# Nanobody variants against a PRC-barrel protein

The target is a PRC-barrel domain-containing protein from Thermofilaceae, possibly a single domain of it: MMLTRDLVGKVVVTLDGFHVGKVEELEISEDWKVQNLVLRLTSDAAREIGIRLSFKPRGIVSTAHVKGVADYITIDVEKAQLKETVKPHK

The binder starts as this nanobody: EVQLVESGGGLVKPGGSLRLSCAASGFTFSSYDMFWFRQAPGKEREFVSAINRDGSTYYADSVKGRFTISRDNAKNSLYLQMNSLRAEDTAVYYCVTFRVTGGDFRYYWGQGTLVTVSS

Computed backbone of the complex, before any changes:
């Protein structure tokens, strides 16, 4: 059993160890499921997904991509697939 | 302090084999994913292989079927068995991890071990 505070602030990495960012918010669906992670992106991750210069860039990724949660979260893609998996978020 | 020390590099003919080792210290080895990266002369560092803390393994396409990553948590050691070596495998191989402390992310790299594949 997991609390939302156990997810918010967690570092997110790819399978090949690329630092994506941290969980900033959780999006909860109408049926009360955590559907997406809203990430505060690193500058490198923002660049990787096509965000140009942005103040505090954010991205969104489906929880379906979460491989594991411990001291950090691993998503089931490598850096090269990040643009297809993490979308810019306002 | 985190230390990663690679060993096992050397000169080998094409088709040969080598086994790389990485001795890790200064962190809870079993709690972190471990990685091999390599850097050929004049090229950028590239991903070779990963082994997650749960034992799941991942490989770059260029090494799949030839390289096997493994870990021994009791010995704080990471390994890379390299078979069917090719000239394009010539590179300095690095043991890599990251740590997350207080929400802060930091990479740690070993000094590297040179693998030369030449006739």
């Amino acid at each position: 059993m997991m609390l939302t505070r156990d997810l918010v602030g967690k570092v997110v990495v790819t399978l090949d160890g690329f630092h994506v960012g941290k969980v900033e918010e959780l999006e909860i669906s109408e049926d009360w499921k955590v559907q997406n992670l809203v990430l505060r992106l690193t500058s490198d991750a923002a660049r990787e997904i096509g965000i140009r210069l942005s103040f505090k860039p954010r991205g969104i990724v489906s929880t379906a991509h979460v491989k594991g949660v411990a001291d950090y979260i691993t998503i089931d893609v490598e850096k090269a697939q990040l643009k297809e998996t993490v979308k810019p978020h306002k | 302090e985190v230390q990663l020390v690679e060993s096992g590099g050397g000169l080998v003919k094409p088709g040969g084999s080598l086994r790389l080792s990485c001795a890790a210290s200064g962190f809870t080895f079993s709690s972190y994913d471990m990685f091999w990266f390599r850097q050929a002369p004049g090229k950028e560092r590239e991903f070779v292989s990963a082994i997650n803390r749960d034992g799941s393994t991942y490989y770059a396409d260029s090494v799949k079927g030839r390289f096997t990553i493994s870990r021994d948590n009791a010995k704080n050691s990471l390994y890379l068995q390299m078979n069917s070596l090719r000239a394009e495998d010539t590179a300095v191989y690095y043991c890599v991890t990251f740590r997350v402390t207080g929400g802060d992310f930091r990479y740690y790299w070993g000094q590297g071990t040179l693998v030369t594949v030449s006739s």

The target site includes Val11, Val13, Lys22, Lys67 and Thr74 on strands, with Leu15 to His19, Ala70 to Tyr72 and Glu78 in loops. Numbering is sequential along each chain, without an antibody scheme. All structures and binding effects are computed, not measured, and may be mistaken. Each candidate is made from, and compared with, the working design, the best so far.

## Y59F

Q: What follows from removing the hydroxyl of Tyr59 in CDR2?

A: Predicted binding is about the same, so Tyr59 stays. Either ring only grazes target Glu78, which suggests the hydroxyl contributes little.

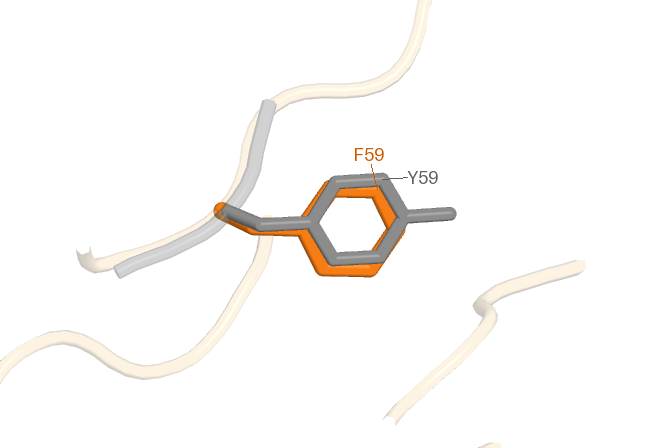
Y59F, with the old side chain gray and the new orange; target residues, blue in other close-ups, are too distant to appear. Throughout, dashed lines are the polar contacts of just the one model drawn; the text follows the consensus of the predictions, so the two can differ.

## F105T

Q: How does threonine compare with Phe105 in CDR3?

A: It is predicted to weaken binding greatly and is dropped. Phenylalanine lies against target Val11, Val13 and His19, whereas this candidate cannot be placed reliably. Threonine is probably too small to cover that largely nonpolar patch.

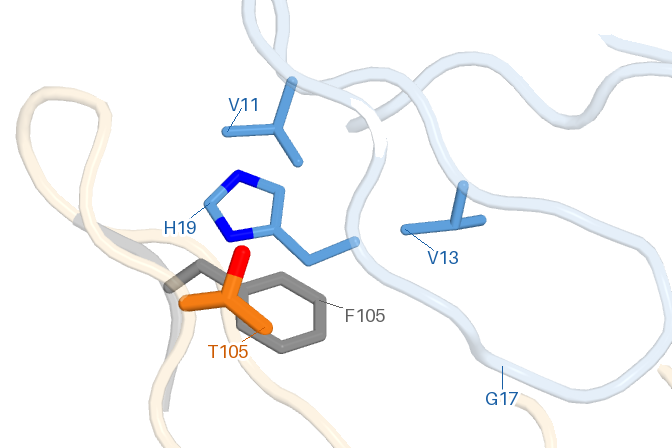
F105T laid onto the working design's pose, with target Val11, Val13, Gly17 and His19.

## D33T

Q: What does threonine do in place of Asp33 in CDR1?

A: Predicted binding is weaker, and Asp33 remains. Aspartate rests against target Tyr72, hydrogen-bonding to it through both backbone and side chain. Threonine hardly reaches it, and binder Tyr32 and Arg53 lose their contacts with it too. Branching near the backbone may disturb the fit.

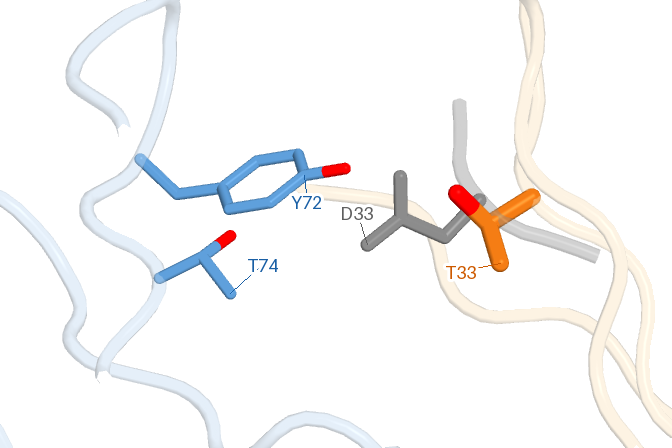
D33T with target Tyr72 and Thr74.

## Y107L

Q: What happens when Tyr107 in CDR3 becomes leucine?

A: The change is predicted to weaken binding and is set aside. Tyrosine lies on target Gly17 and hydrogen-bonds to the target backbone there and at His19. Leucine's side chain cannot make such bonds and holds no lasting contact.

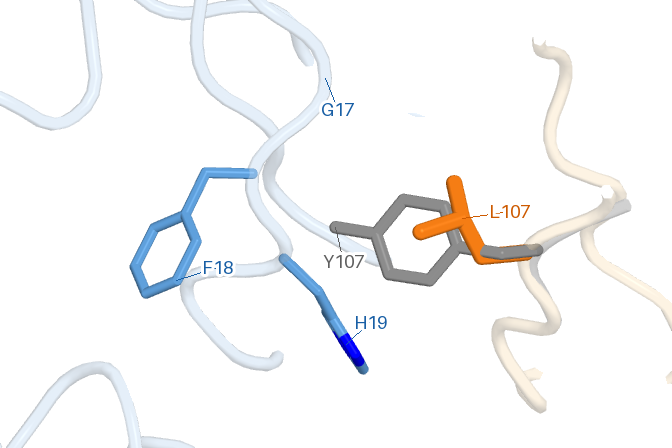
Y107L with target Gly17, Phe18 and His19.

## F105S

Q: How does serine fare at binder position 105?

A: Predicted binding is far weaker, so Phe105 stays. No dependable bound arrangement emerges. Like threonine, small polar serine presumably cannot replace the ring over target Val11, Val13 and His19.

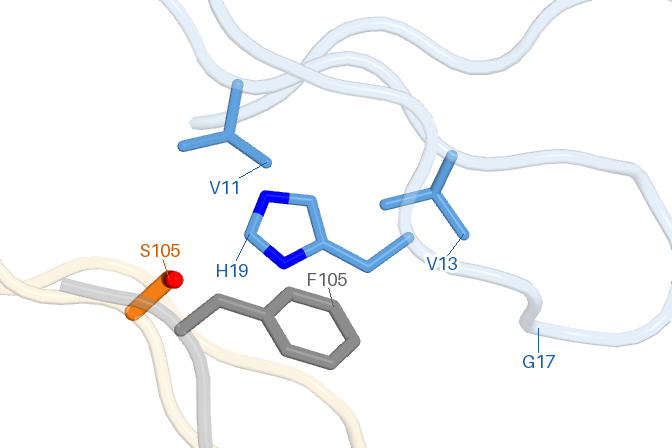
F105S with target Val11, Val13, Gly17 and His19.

## F98L

Q: What if Phe98 in CDR3 becomes leucine?

A: Predicted binding hardly moves, and the change is not kept. Leucine preserves the ring's contacts with target Val13 and Tyr72 and adds Gly17. However, binder Tyr32 and Asp33 stop packing against that tyrosine, and Asp33 loses its backbone hydrogen bond. Gains and losses may cancel.

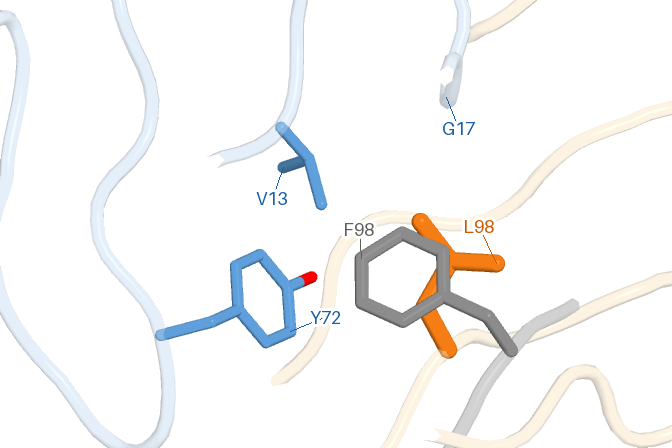
F98L with target Val13, Gly17 and Tyr72.

## D33A

Q: What is the effect of alanine at binder position 33?

A: Predicted binding is essentially unchanged, and Asp33 stays. Alanine keeps the backbone hydrogen bond to target Tyr72 but gives up the side-chain bond and packing. The carboxylate therefore seems dispensable, pointing to shape as threonine's problem.

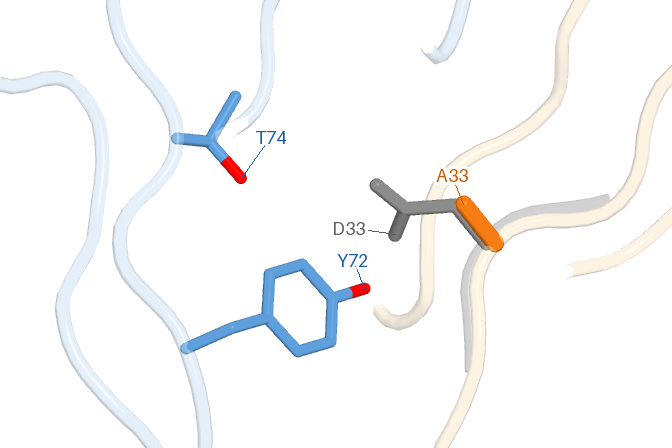
D33A with target Tyr72 and Thr74.

## Y107T

Q: How does threonine compare with binder Tyr107?

A: It is predicted to weaken binding sharply and is discarded. The candidate has no reliable placement. Threonine has a hydroxyl, but is probably too short to reach the target backbone at Gly17 and His19 as tyrosine does.

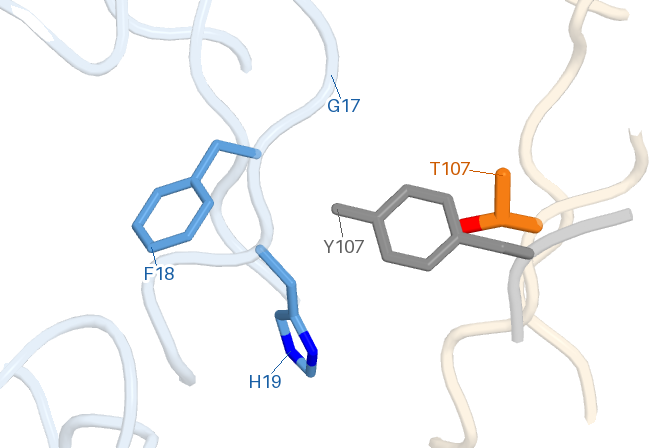
Y107T with target Gly17, Phe18 and His19.

## S56D

Q: What comes of replacing Ser56 in CDR2 with aspartate?

A: Predicted binding stays level, so Ser56 remains. Serine only brushes target Lys67, while aspartate forms a salt bridge with it. Losses at target Tyr72 may offset this: packing by binder Tyr32 and Asp33 disappears, along with Asp33's backbone hydrogen bond.

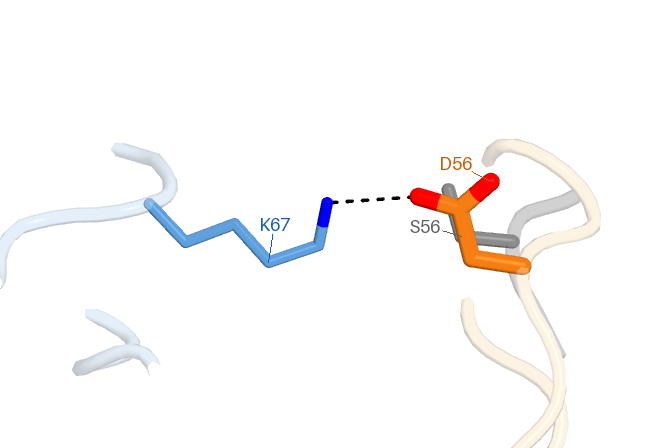
S56D with target Lys67.

## F98I

Q: How does isoleucine fare at binder position 98?

A: It is predicted to strengthen binding, and F98I enters the working design. Packing shifts from target Val13 and Tyr72 to Gly17 and Tyr72, while binder Tyr32 and Asp33 lose the same contacts as with leucine. Isoleucine's shape may fit better, but the contacts do not explain its advantage.

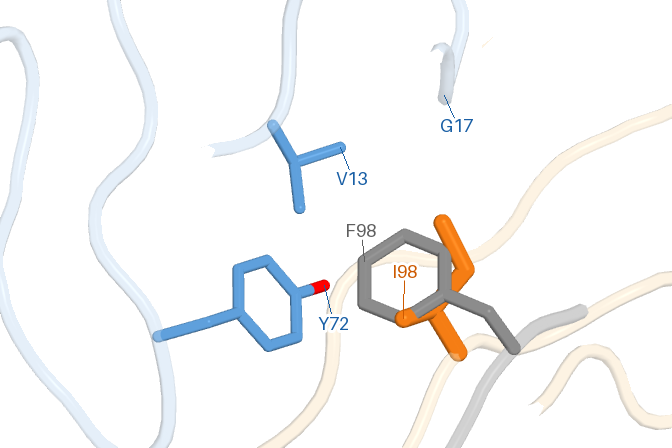
F98I with target Val13, Gly17 and Tyr72.

## S56E

Q: What does glutamate do at binder position 56?

A: Predicted binding is stronger, so S56E is carried forward with F98I. A glancing contact with target Lys67 becomes a salt bridge. Aspartate also made that bridge, so glutamate's extra length may allow an easier geometry, although the two were tried with different residues at binder position 98.

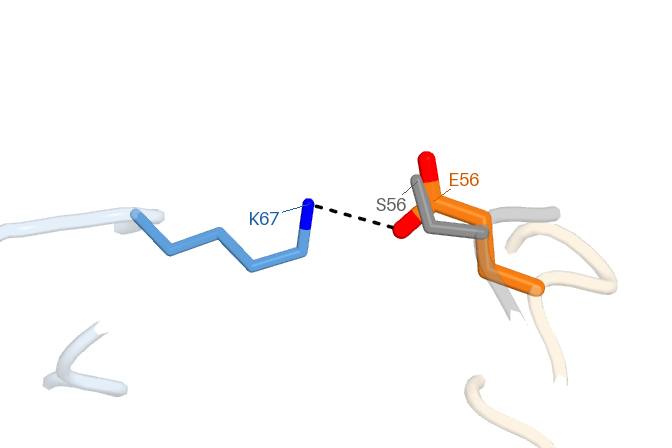
S56E with target Lys67.

## F105M

Q: What if binder Phe105 becomes methionine?

A: Predicted binding is weaker, and phenylalanine stays. Methionine still touches target Val11, Val13 and His19, and binder Tyr107 regains a bond to the His19 backbone that the working design lacks. The contacts alone do not explain the loss, but a flat, rigid ring may cover the patch better than a flexible chain.

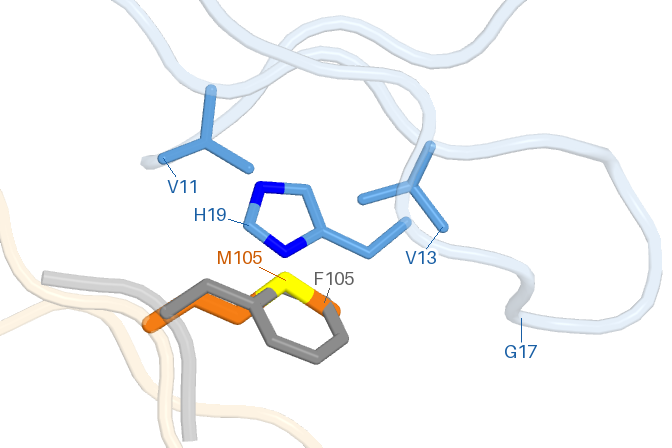
F105M with target Val11, Val13, Gly17 and His19.

## N52Y

Q: How does tyrosine compare with Asn52 in CDR2?

A: The change is predicted to strengthen binding and joins the working design. Asparagine scarcely meets target Lys67, whereas tyrosine lies against Lys67 and Leu15 and hydrogen-bonds to the Leu15 backbone. Binder Asp54 also recovers a salt bridge to that lysine, and binder Tyr58 gains packing and a hydrogen bond with target Glu78. The ring plausibly fills a gap and settles its neighbours.

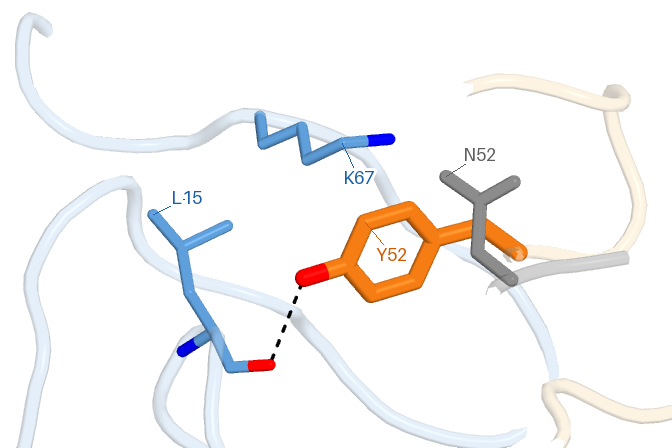
N52Y with target Leu15 and Lys67.

## D33L

Q: What happens with leucine at binder position 33?

A: Predicted binding is much weaker, so Asp33 is retained. Leucine trades the hydrogen bond to target Tyr72 for packing, and binder Tyr52 now touches target Thr74. Salt bridges vanish between binder Arg53 and target Asp71, and between binder Asp54 and target Lys67. Since alanine was tolerated earlier, crowding is a likelier cause than the missing charge.

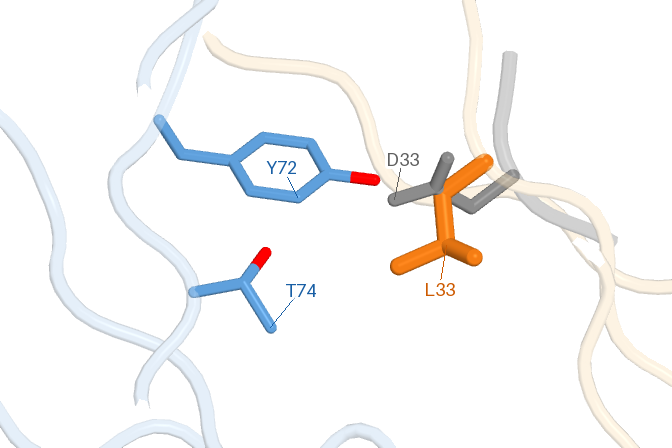
D33L with target Tyr72 and Thr74.

## Y52E

Q: What follows from exchanging binder Tyr52 for glutamate?

A: This is predicted to weaken binding, and tyrosine stays. Glutamate forms a salt bridge with target Lys67 but forfeits the ring's packing and its bond to target Leu15. Binder Asp54 loses its bridge, and binder Tyr58 switches from target Glu78 to Lys67. Another acid may simply compete for the same lysine.

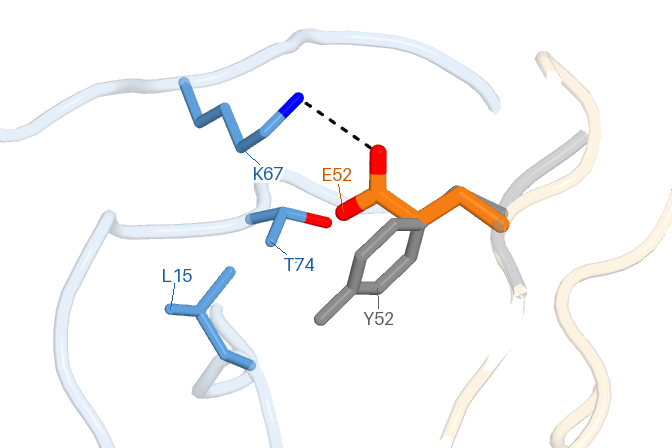
Y52E with target Leu15, Lys67 and Thr74.

## V100I

Q: What is the effect of isoleucine in place of Val100 in CDR3?

A: Predicted binding is similar, so Val100 remains. Both residues touch target Val11 and Tyr72. Isoleucine also reaches target Asp71, and binder Asp104 gains a salt bridge with target Lys22, but these additions bring no evident benefit.

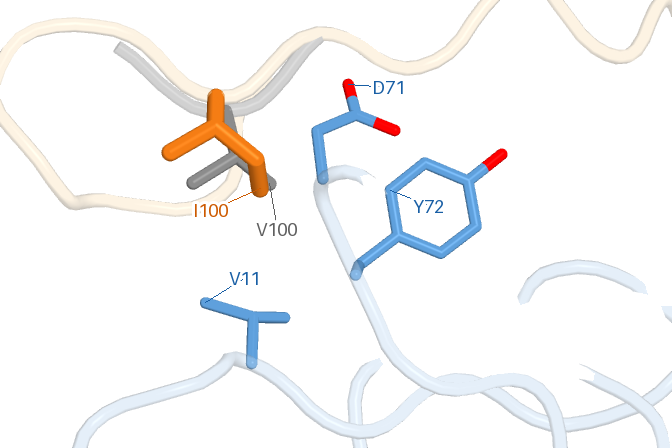
V100I with target Val11, Asp71 and Tyr72.

## Y107R

Q: How does arginine fare at binder position 107?

A: Predicted binding holds about steady, and Tyr107 is kept. Arginine loses the packing against target Gly17 but preserves the hydrogen bond to its backbone. Given the leucine and threonine results, a long hydrogen-bond donor appears to matter more than a ring.

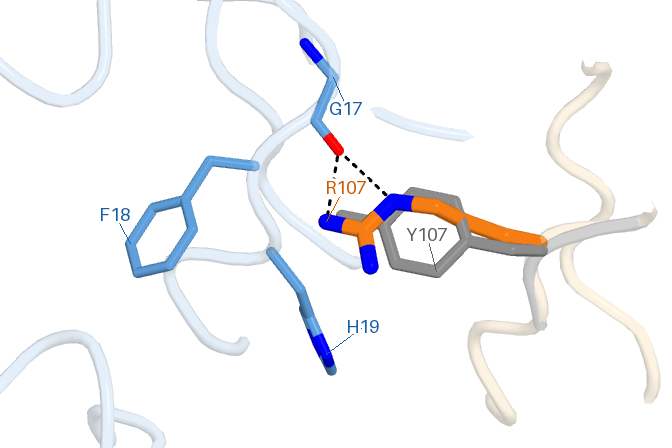
Y107R with target Gly17, Phe18 and His19.

## F98I+S56E+N52Y

The best design overall carries these three changes, and its predicted binding is far stronger than the start's, with a confidently modelled interface.

Its sequence is: EVQLVESGGGLVKPGGSLRLSCAASGFTFSSYDMFWFRQAPGKEREFVSAIYRDGETYYADSVKGRFTISRDNAKNSLYLQMNSLRAEDTAVYYCVTIRVTGGDFRYYWGQGTLVTVSS

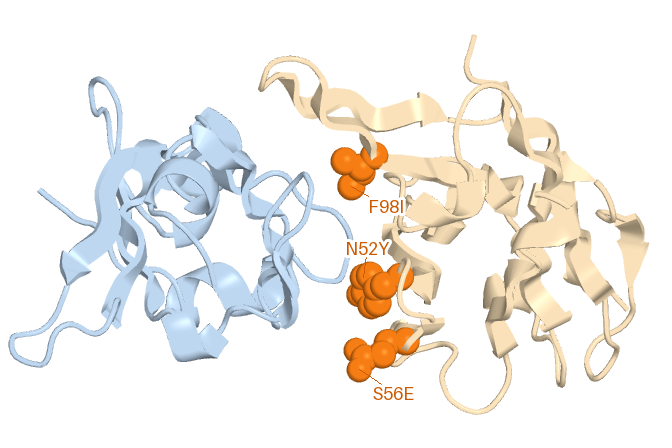
The final complex, target pale blue and binder pale orange, with the side chains of F98I+S56E+N52Y as orange spheres.

## What this target wants from a binder

In CDR3, the predictions favor an aromatic ring at 105 over target Val11, Val13 and His19, with isoleucine at 98 and valine or isoleucine at 100 against target Tyr72. Binder position 107 suits a long donor, tyrosine or arginine, that reaches the target's Gly17 backbone.

In CDR2, they favor tyrosine at 52 against target Leu15 and Lys67, and glutamate at 56 pairing with that lysine. Binder Phe35, Phe47, Arg53, Asp54, Tyr58 and Gly103 also contact the target, though none was varied.

The predictions argue against small polar residues or methionine at binder position 105, leucine or threonine at 107, and glutamate at 52. At 33, aspartate or alanine is tolerated, while threonine and especially leucine are disfavored.